The target is a YceI family protein from Campylobacterales. Its site combines a stretch of strand and loop, a polar patch where a loop meets a helix, and a hydrophobic loop. All the complex structures here are predicted, and every effect on binding is computed from them rather than measured.

Target sequence: MFRKALLIFILTFTTVASADELKFINGKVTAHTEVFGESAINPSVSDLSTNIHISGDITSIKGTITIPLIGLKSDNSKRDAHMQEVLESNKFPNAVYTITNIEKDGNGFKINGILNLHNVKNTVAMKGSIENAGPIINIKVDGAFPMSSFGIEPPRLLFLKVRDSVDISGNLSLSK

Starting 71-residue minibinder: SEKAAREALSEFQFALRIFQKFLAIYLDEQENGAPDPELAITESNLNQTRQYALDARTELIREIEEVAREQ

A model of the two together, with the target as the first chain:
């Protein structure tokens, strides 16, 4: 008893969907560190590079932000030099944040990503705003991470240990 | 340099804030009758923060004098 073979002509569309590159206009990453409730250093860097793409709405944004650690400067050259030694920036010159997921979070957004710092990778969540302003996308986010989770021992000032949690703020302007 | 003097001033101001915090802790412990071993530890910490502030002040004075010579 032969079963009839159903020939289905499946028209497959091979679409090569390329995500649109978002070009870097400007940005800034700032860290906030404390010792005994006092601001220790607040280094910042604007010489960022990005490889960021969008394939749909804002939540489709993915890619990397590369943060050259040598560009981190505060108002204190001696502490900046010590920071570079603690980061081992001669061995590990970049921090790289890879955006893995963006979700709406109330009136703003939660950004999930992987921070590669000190040759160690950990998940770091950011929250803030992502604004689509016509040809420009503006991103402003805040987050925190424990430096010890990246194999960075918090340094000391006298007998006082620098707070393990580092606060991060970032802003990016990208063009479509 | 003027930049070095501004950095030394910032360091001195920071050292003063740390010292002031330990001074407040020490005075509070005295007022509340903290045990002698606890007071001794706090006093040792206070003395270290005081010396840090004095060293930062010395460095600030040195940098101010350097700026004056550059003019």
């Amino acid at each position: 008893m032969f079963r009839k073979a159903l020939l289905i002509f499946i028209l497959t569309f091979t679409t090569v969907a390329s995500a649109d590159e978002l070009k870097f206009i400007n940005g800034k990453v700032t860290a906030h560190t404390e010792v005994f409730g006092e601001s220790a250093i607040n280094p910042s860097v604007s010489d960022l590079s990005t490889n960021i793409h969008i394939s749909g709405d804002i939540t489709s944004i993915k890619g990397t932000i590369t943060i050259p650690l040598i560009g981190l400067k505060s108002d204190n050259s001696k502490r900046d030099a010590h920071m570079q030694e603690v980061l081992e920036s001669n061995k590990f010159p970049n921090a790289v944040y890879t955006i893995t997921n963006i979700e709406k979070d109330g009136n703003g957004f939660k950004i999930n990503g992987i921070l590669n710092l000190h040759n160690v990778k950990n998940t770091v969540a950011m929250k803030g705003s992502i604004e689509n302003a016509g040809p420009i996308i503006n991103i402003k986010v805040d987050g925190a991470f424990p430096m010890s989770s990246f194999g960075i021992e918090p340094p000391r000032l006298l007998f006082l240990k620098v707070r393990d949690s580092v606060d991060i703020s970032g802003n990016l302007s990208l063009s479509k | 340099s003027e930049k070095a003097a501004r950095e030394a001033l910032s360091e001195f101001q920071f050292a003063l804030r740390i010292f002031q915090k330990f001074l407040a802790i020490y005075l509070d412990e005295q007022e509340n009758g903290a045990p002698d071993p606890e007071l001794a530890i706090t006093e040792s910490n206070l003395n270290q923060t005081r010396q840090y502030a004095l060293d930062a002040r010395t460095e600030l004075i040195r940098e101010i004098e350097e700026v004056a010579r550059e003019q």

At the start, the binder's first helix meets target V35, F36 and E38, the polar residues N76, S77 and R79, and the hydrophobic loop from L157 to L160. Its second helix lies mainly against that loop. Each design is made from, and compared with, the current lead, meaning the best design so far.

After K3->E/E7->R/F14->R/Y52->V, is the binder predicted to attach better than before?

Result: No, it is predicted to attach far less well. In the lead, binder E7 hydrogen-bonds to target S77, which binder K3 only grazes. Binder F14 rests against target V35, E38, R79 and L157, and binder Y52 meets target R79, L157 and L158. The variant has no reliable pose, and the loss cannot be assigned to one change.

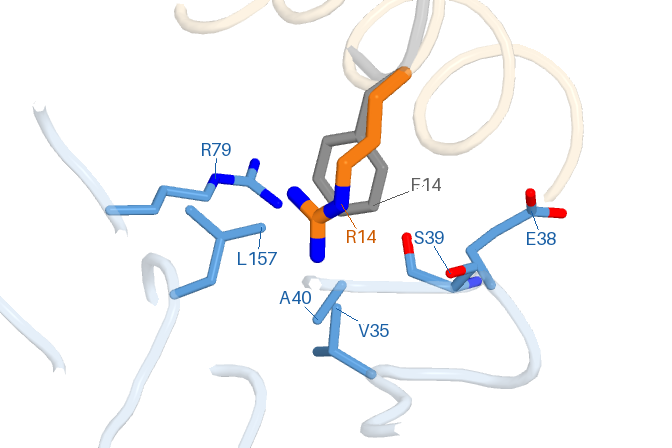
F14->R laid onto the earlier pose near target V35, E38, R79 and L157, with the old side chain gray, the new one orange and target residues blue. Only one of the repeated predictions is pictured each time, with dashes for its possible hydrogen bonds; a bond that most other predictions lack is treated as absent in the text.

Which word fits the modelled binding of the E59->L design: stronger or weaker?

Result: Weaker. Binder E59, on the second helix, only brushes target K78, and the leucine variant cannot be placed with confidence. Losing a favorable charge near that lysine may matter, but so slight a contact does not settle the cause.

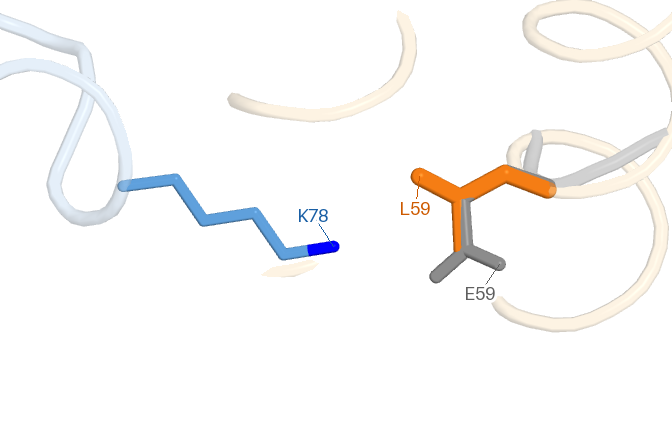
E59->L laid onto the earlier pose, beside target K78.

Does I18->T leave predicted binding unchanged?

Result: No, it goes down sharply. Binder I18, on the first helix, lies against target E38, whereas threonine yields no dependable pose. A smaller, more polar side chain may provide too little nonpolar surface here.

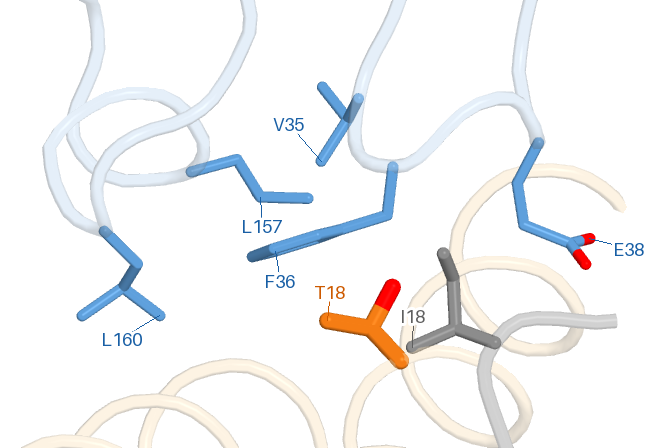
I18->T with target V35, F36, E38, L157 and L160.

Does I18->K raise, lower or preserve computed binding?

Result: It lowers it greatly. Lysine might seem a good partner for target E38, which binder I18 touches, but no convincing complex emerges. Together with the threonine result, this suggests the position needs hydrophobic packing more than an opposite charge.

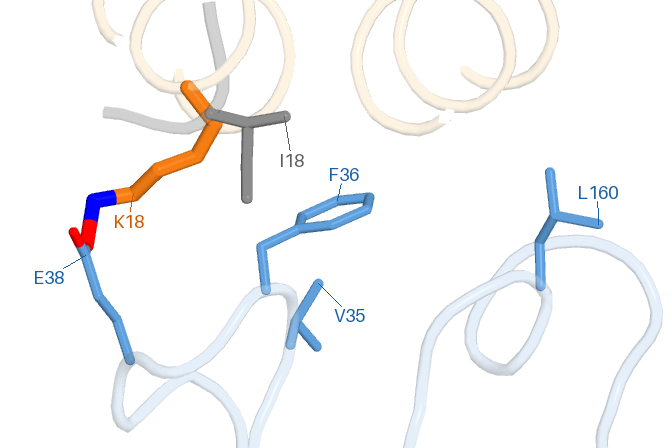
I18->K with target V35, F36, E38 and L160.

Is the F22->V design expected to bind better or worse than the current lead?

Result: Better; predicted binding improves, and F22->V is carried forward. Binder F22, on the first helix, contacts target F36, F159 and L160, while valine keeps only F36. Binder I18 gains contact with target F36, and binder Q48 loses target F159. The smaller side chain may let the helix settle more comfortably against these bulky residues.

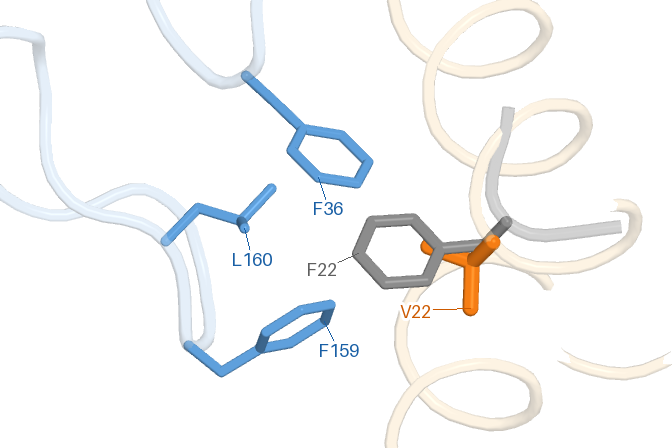
F22->V with target F36, F159 and L160.

After I18->F, is the binder predicted to attach better than before?

Result: No, it is predicted to attach less well. Binder I18 touches target F36 and E38, and phenylalanine adds target V35, L157 and L160. The wider contact does not explain the decline, though the ring may fit awkwardly where isoleucine sits easily.

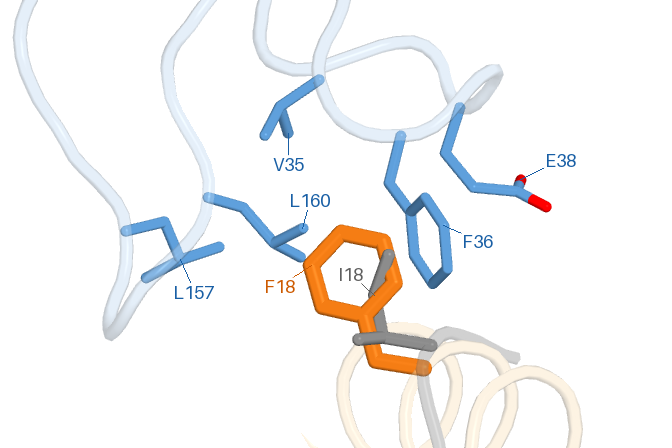
I18->F with target V35, F36, E38, L157 and L160.

Is modelled binding stronger or weaker with I25->Q?

Result: Weaker. Either side chain at this first-helix position only skims target F36. Farther away, binder E7 loses its packing with target D75 and N76 and its hydrogen bond to the backbone of target S77. A polar residue beside the aromatic ring may shift how the whole helix sits.

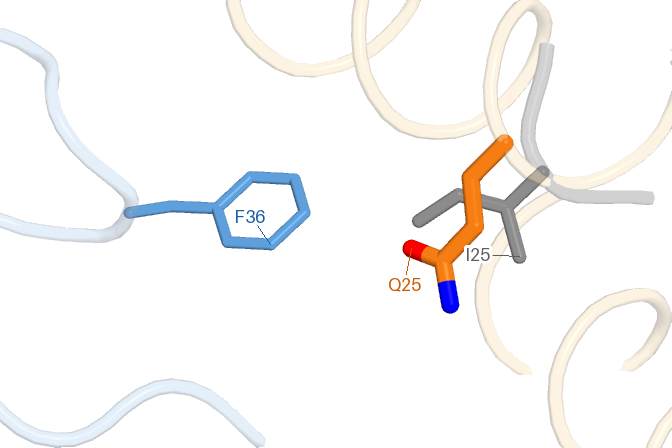
I25->Q beside target F36.

Does F14->L leave computed binding unchanged?

Result: No, it falls steeply. The ring of binder F14, on the first helix, spans target V35, E38, R79 and L157, linking all three parts of the site. The leucine variant has no trustworthy pose, which suggests that hydrophobicity cannot replace the ring's reach and flat shape.

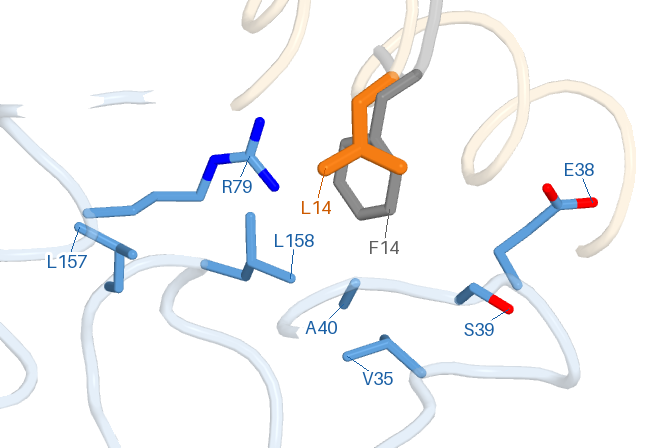
F14->L amid target V35, E38, R79, L157 and L158.

Does Y52->D raise, lower or preserve predicted binding?

Result: It lowers it by a wide margin. Binder Y52, on the second helix, hydrogen-bonds to target R79 and leans on target L157 and L158. With aspartate, the binder's placement is uncertain. A short, charged side chain probably cannot cover those leucines, whatever its attraction to arginine.

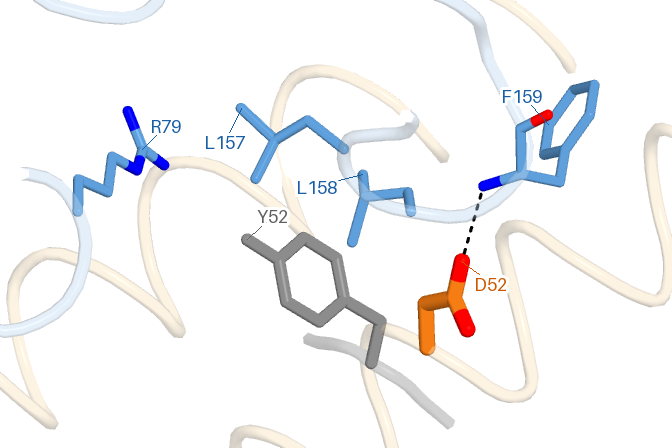
Y52->D with target R79, L157, L158 and F159.

Would the N45->K design be expected to bind better or worse than the current lead?

Result: Better; predicted binding improves, and N45->K joins F22->V in the lead. Both asparagine and lysine at this second-helix position rest against target F159, so the contacts give no clear explanation. Lysine's longer hydrocarbon stem may suit the ring better than a short amide does.

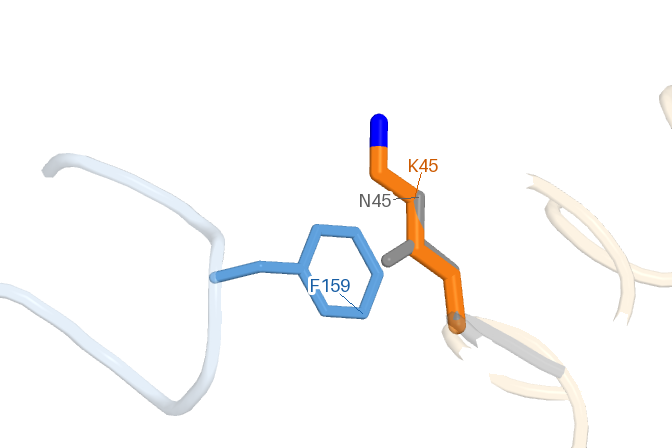
N45->K beside target F159.

After E11->D/F19->Y/I25->V/L39->A, is the binder predicted to attach better than before?

Result: Yes, it is predicted to attach better, and all four changes enter the lead. Binder D11 keeps the hydrogen bond to target N76 and the salt bridge to target R79, and binder V25 still meets target F36. Binder positions 19 and 39 have no lasting target contact before or after.

Elsewhere, binder I18 trades target F36 and L160 for L157, binder V22 gains target F159, and binder K21 moves its hydrogen bond from the backbone of target F36 to that of G37. This suggests a small reseating of the helix, for which no single change can be credited.

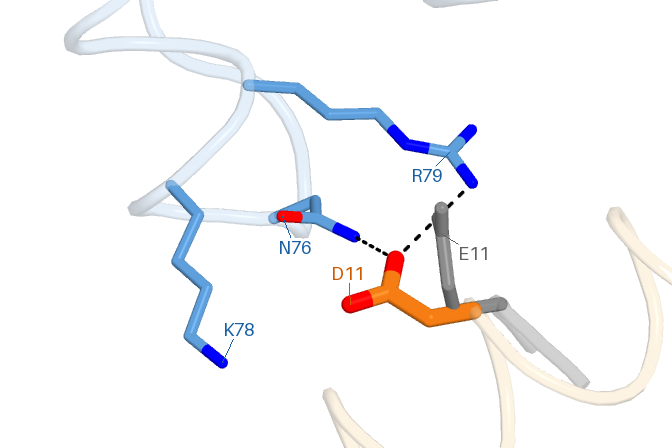
E11->D with target N76, K78 and R79.

Which describes the computed binding of the T49->E design: stronger or weaker?

Result: Much weaker. Binder T49, on the second helix, nestles against target L158 and F159, while glutamate retains only F159. Besides losing that contact, the change puts a charge beside a hydrophobic loop, where shedding water is probably costly.

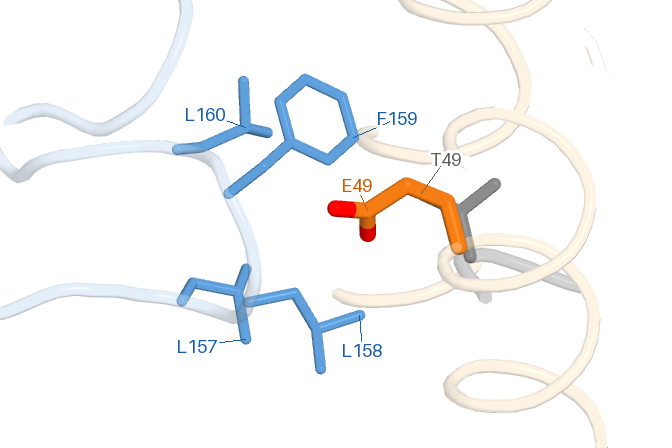
T49->E with target L157, L158, F159 and L160.

Does F14->R on its own leave predicted binding unchanged?

Result: No, it goes down. Arginine touches target E38 and R79 and hydrogen-bonds to the backbone of target S39 and A40, but gives up the ring's contacts with target V35 and L157. Binder I18 also loses target L157. The new bonds apparently cannot repay the lost packing and the positive charge placed close to target R79.

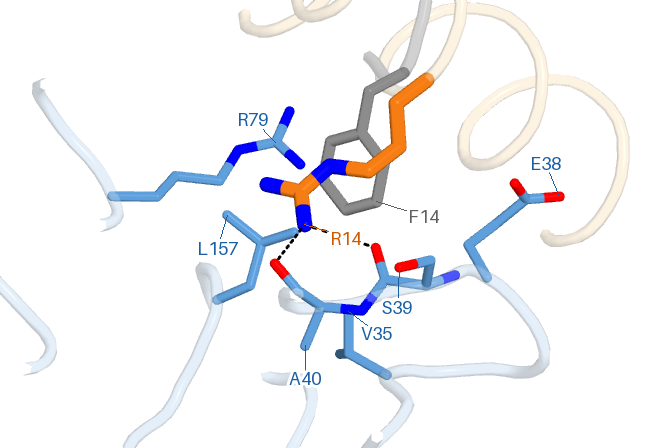
F14->R amid target V35, E38, S39, A40, R79 and L157.

Does K45->Y raise, lower or preserve modelled binding?

Result: It lowers it severely. Binder K45 lies against target F159, and although tyrosine could in principle stack there, no reliable complex is predicted. Since both asparagine and lysine are accommodated, the rigid ring may be too bulky.

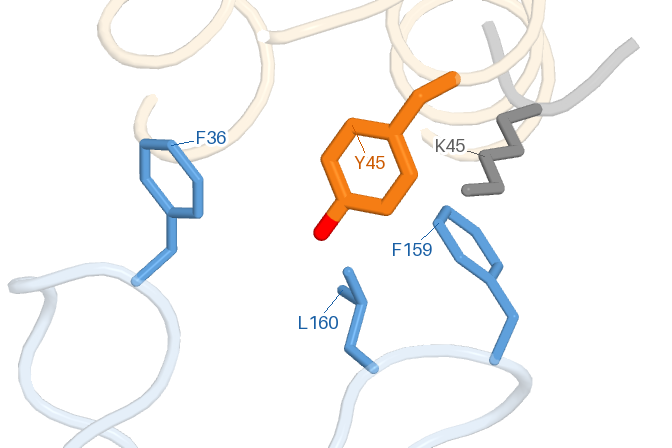
K45->Y with target F36, F159 and L160.

Is the K3->R/E7->M/F14->Y/I41->V design expected to bind better or worse than the current lead?

Result: Far worse; predicted binding drops. Binder M7 touches target N76 and K78 but lacks glutamate's hydrogen bonds to target S77. In the binder's loop, V41 loses the contact I41 makes with target F159. Binder Y14 keeps the ring's partners and adds target A40, while binder position 3 still has no steady contact. The losses at 7 and 41 are plausible causes, but neither is isolated.

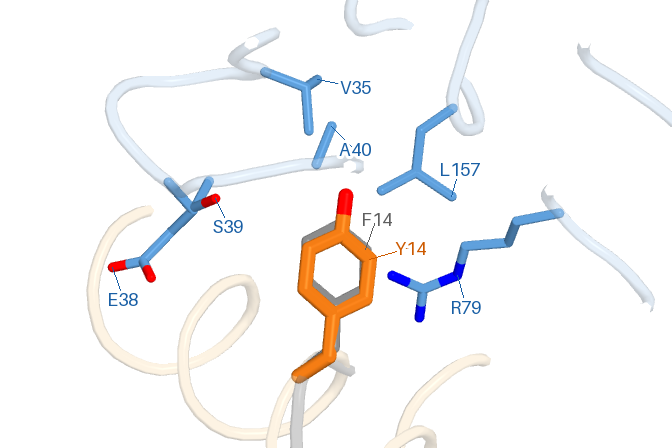
F14->Y amid target V35, E38, S39, A40, R79 and L157.

After E7->H/K45->L/Q48->A/Y52->V, is the binder predicted to attach better than before?

Result: No, it is predicted to attach far less well. Binder H7 only grazes target D75, N76 and S77, without glutamate's hydrogen bonds. Binder L45 meets target L160 instead of F159, binder A48 settles on target F159, and binder V52 trades target L157 for F159 while keeping L158. Binder I18 and I41 also switch partners, and binder V22 loses target F159. The hydrophobic loop seems to sit differently against the binder, though the changes cannot be judged separately.

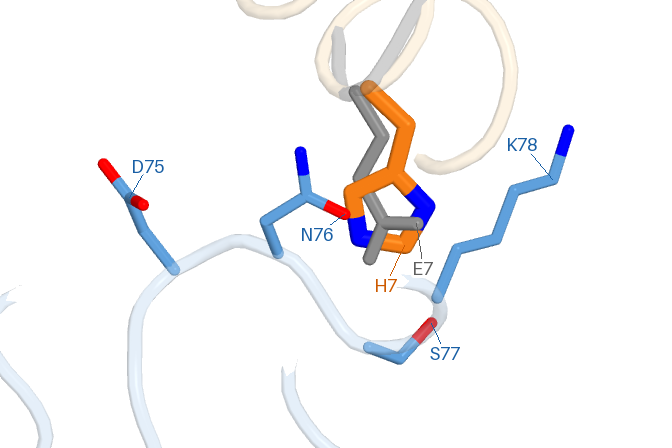
E7->H with target D75, N76, S77 and K78.

The best design overall carries E11->D/F19->Y/F22->V/I25->V/L39->A/N45->K. It is predicted to bind far better than the start, and its interface is modelled with confidence.

Final sequence: SEKAAREALSDFQFALRIYQKVLAVYLDEQENGAPDPEAAITESKLNQTRQYALDARTELIREIEEVAREQ

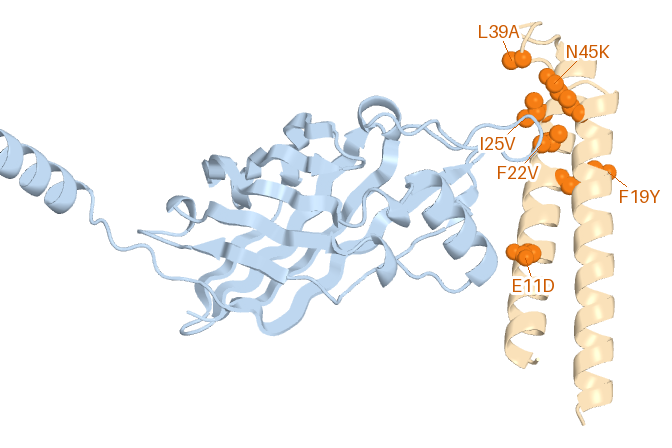
The whole final complex, with the target pale blue, the binder pale orange and side chains that differ from the start as orange spheres.

The predictions favor a hydrophobic center with closely fitted side chains. On the binder, that means phenylalanine at 14 against target V35, R79 and L157, isoleucine at 18 against target E38 and L157, and compact nonpolar residues such as valine at 22 and 25 beside target F36. The target's L157 to F159 stretch is covered by binder I41, K45, T49 and Y52, with lysine preferred to asparagine or tyrosine at 45.

Around that center, the favored design keeps matched polar partners: binder E7 hydrogen-bonds to target S77, an acidic residue at binder 11 pairs with target N76 and R79, and binder R17 and K21 form salt bridges with target E38. Their individual contributions are not isolated.

On the binder, the predictions disfavor polar or charged replacements at 18 and 25, acids at 49 and 52, leucine or arginine at 14, leucine at 59, and aromatic rings at 18, 22 and 45. At this site, they reward a side chain's size and chemistry more consistently than the breadth of its contacts.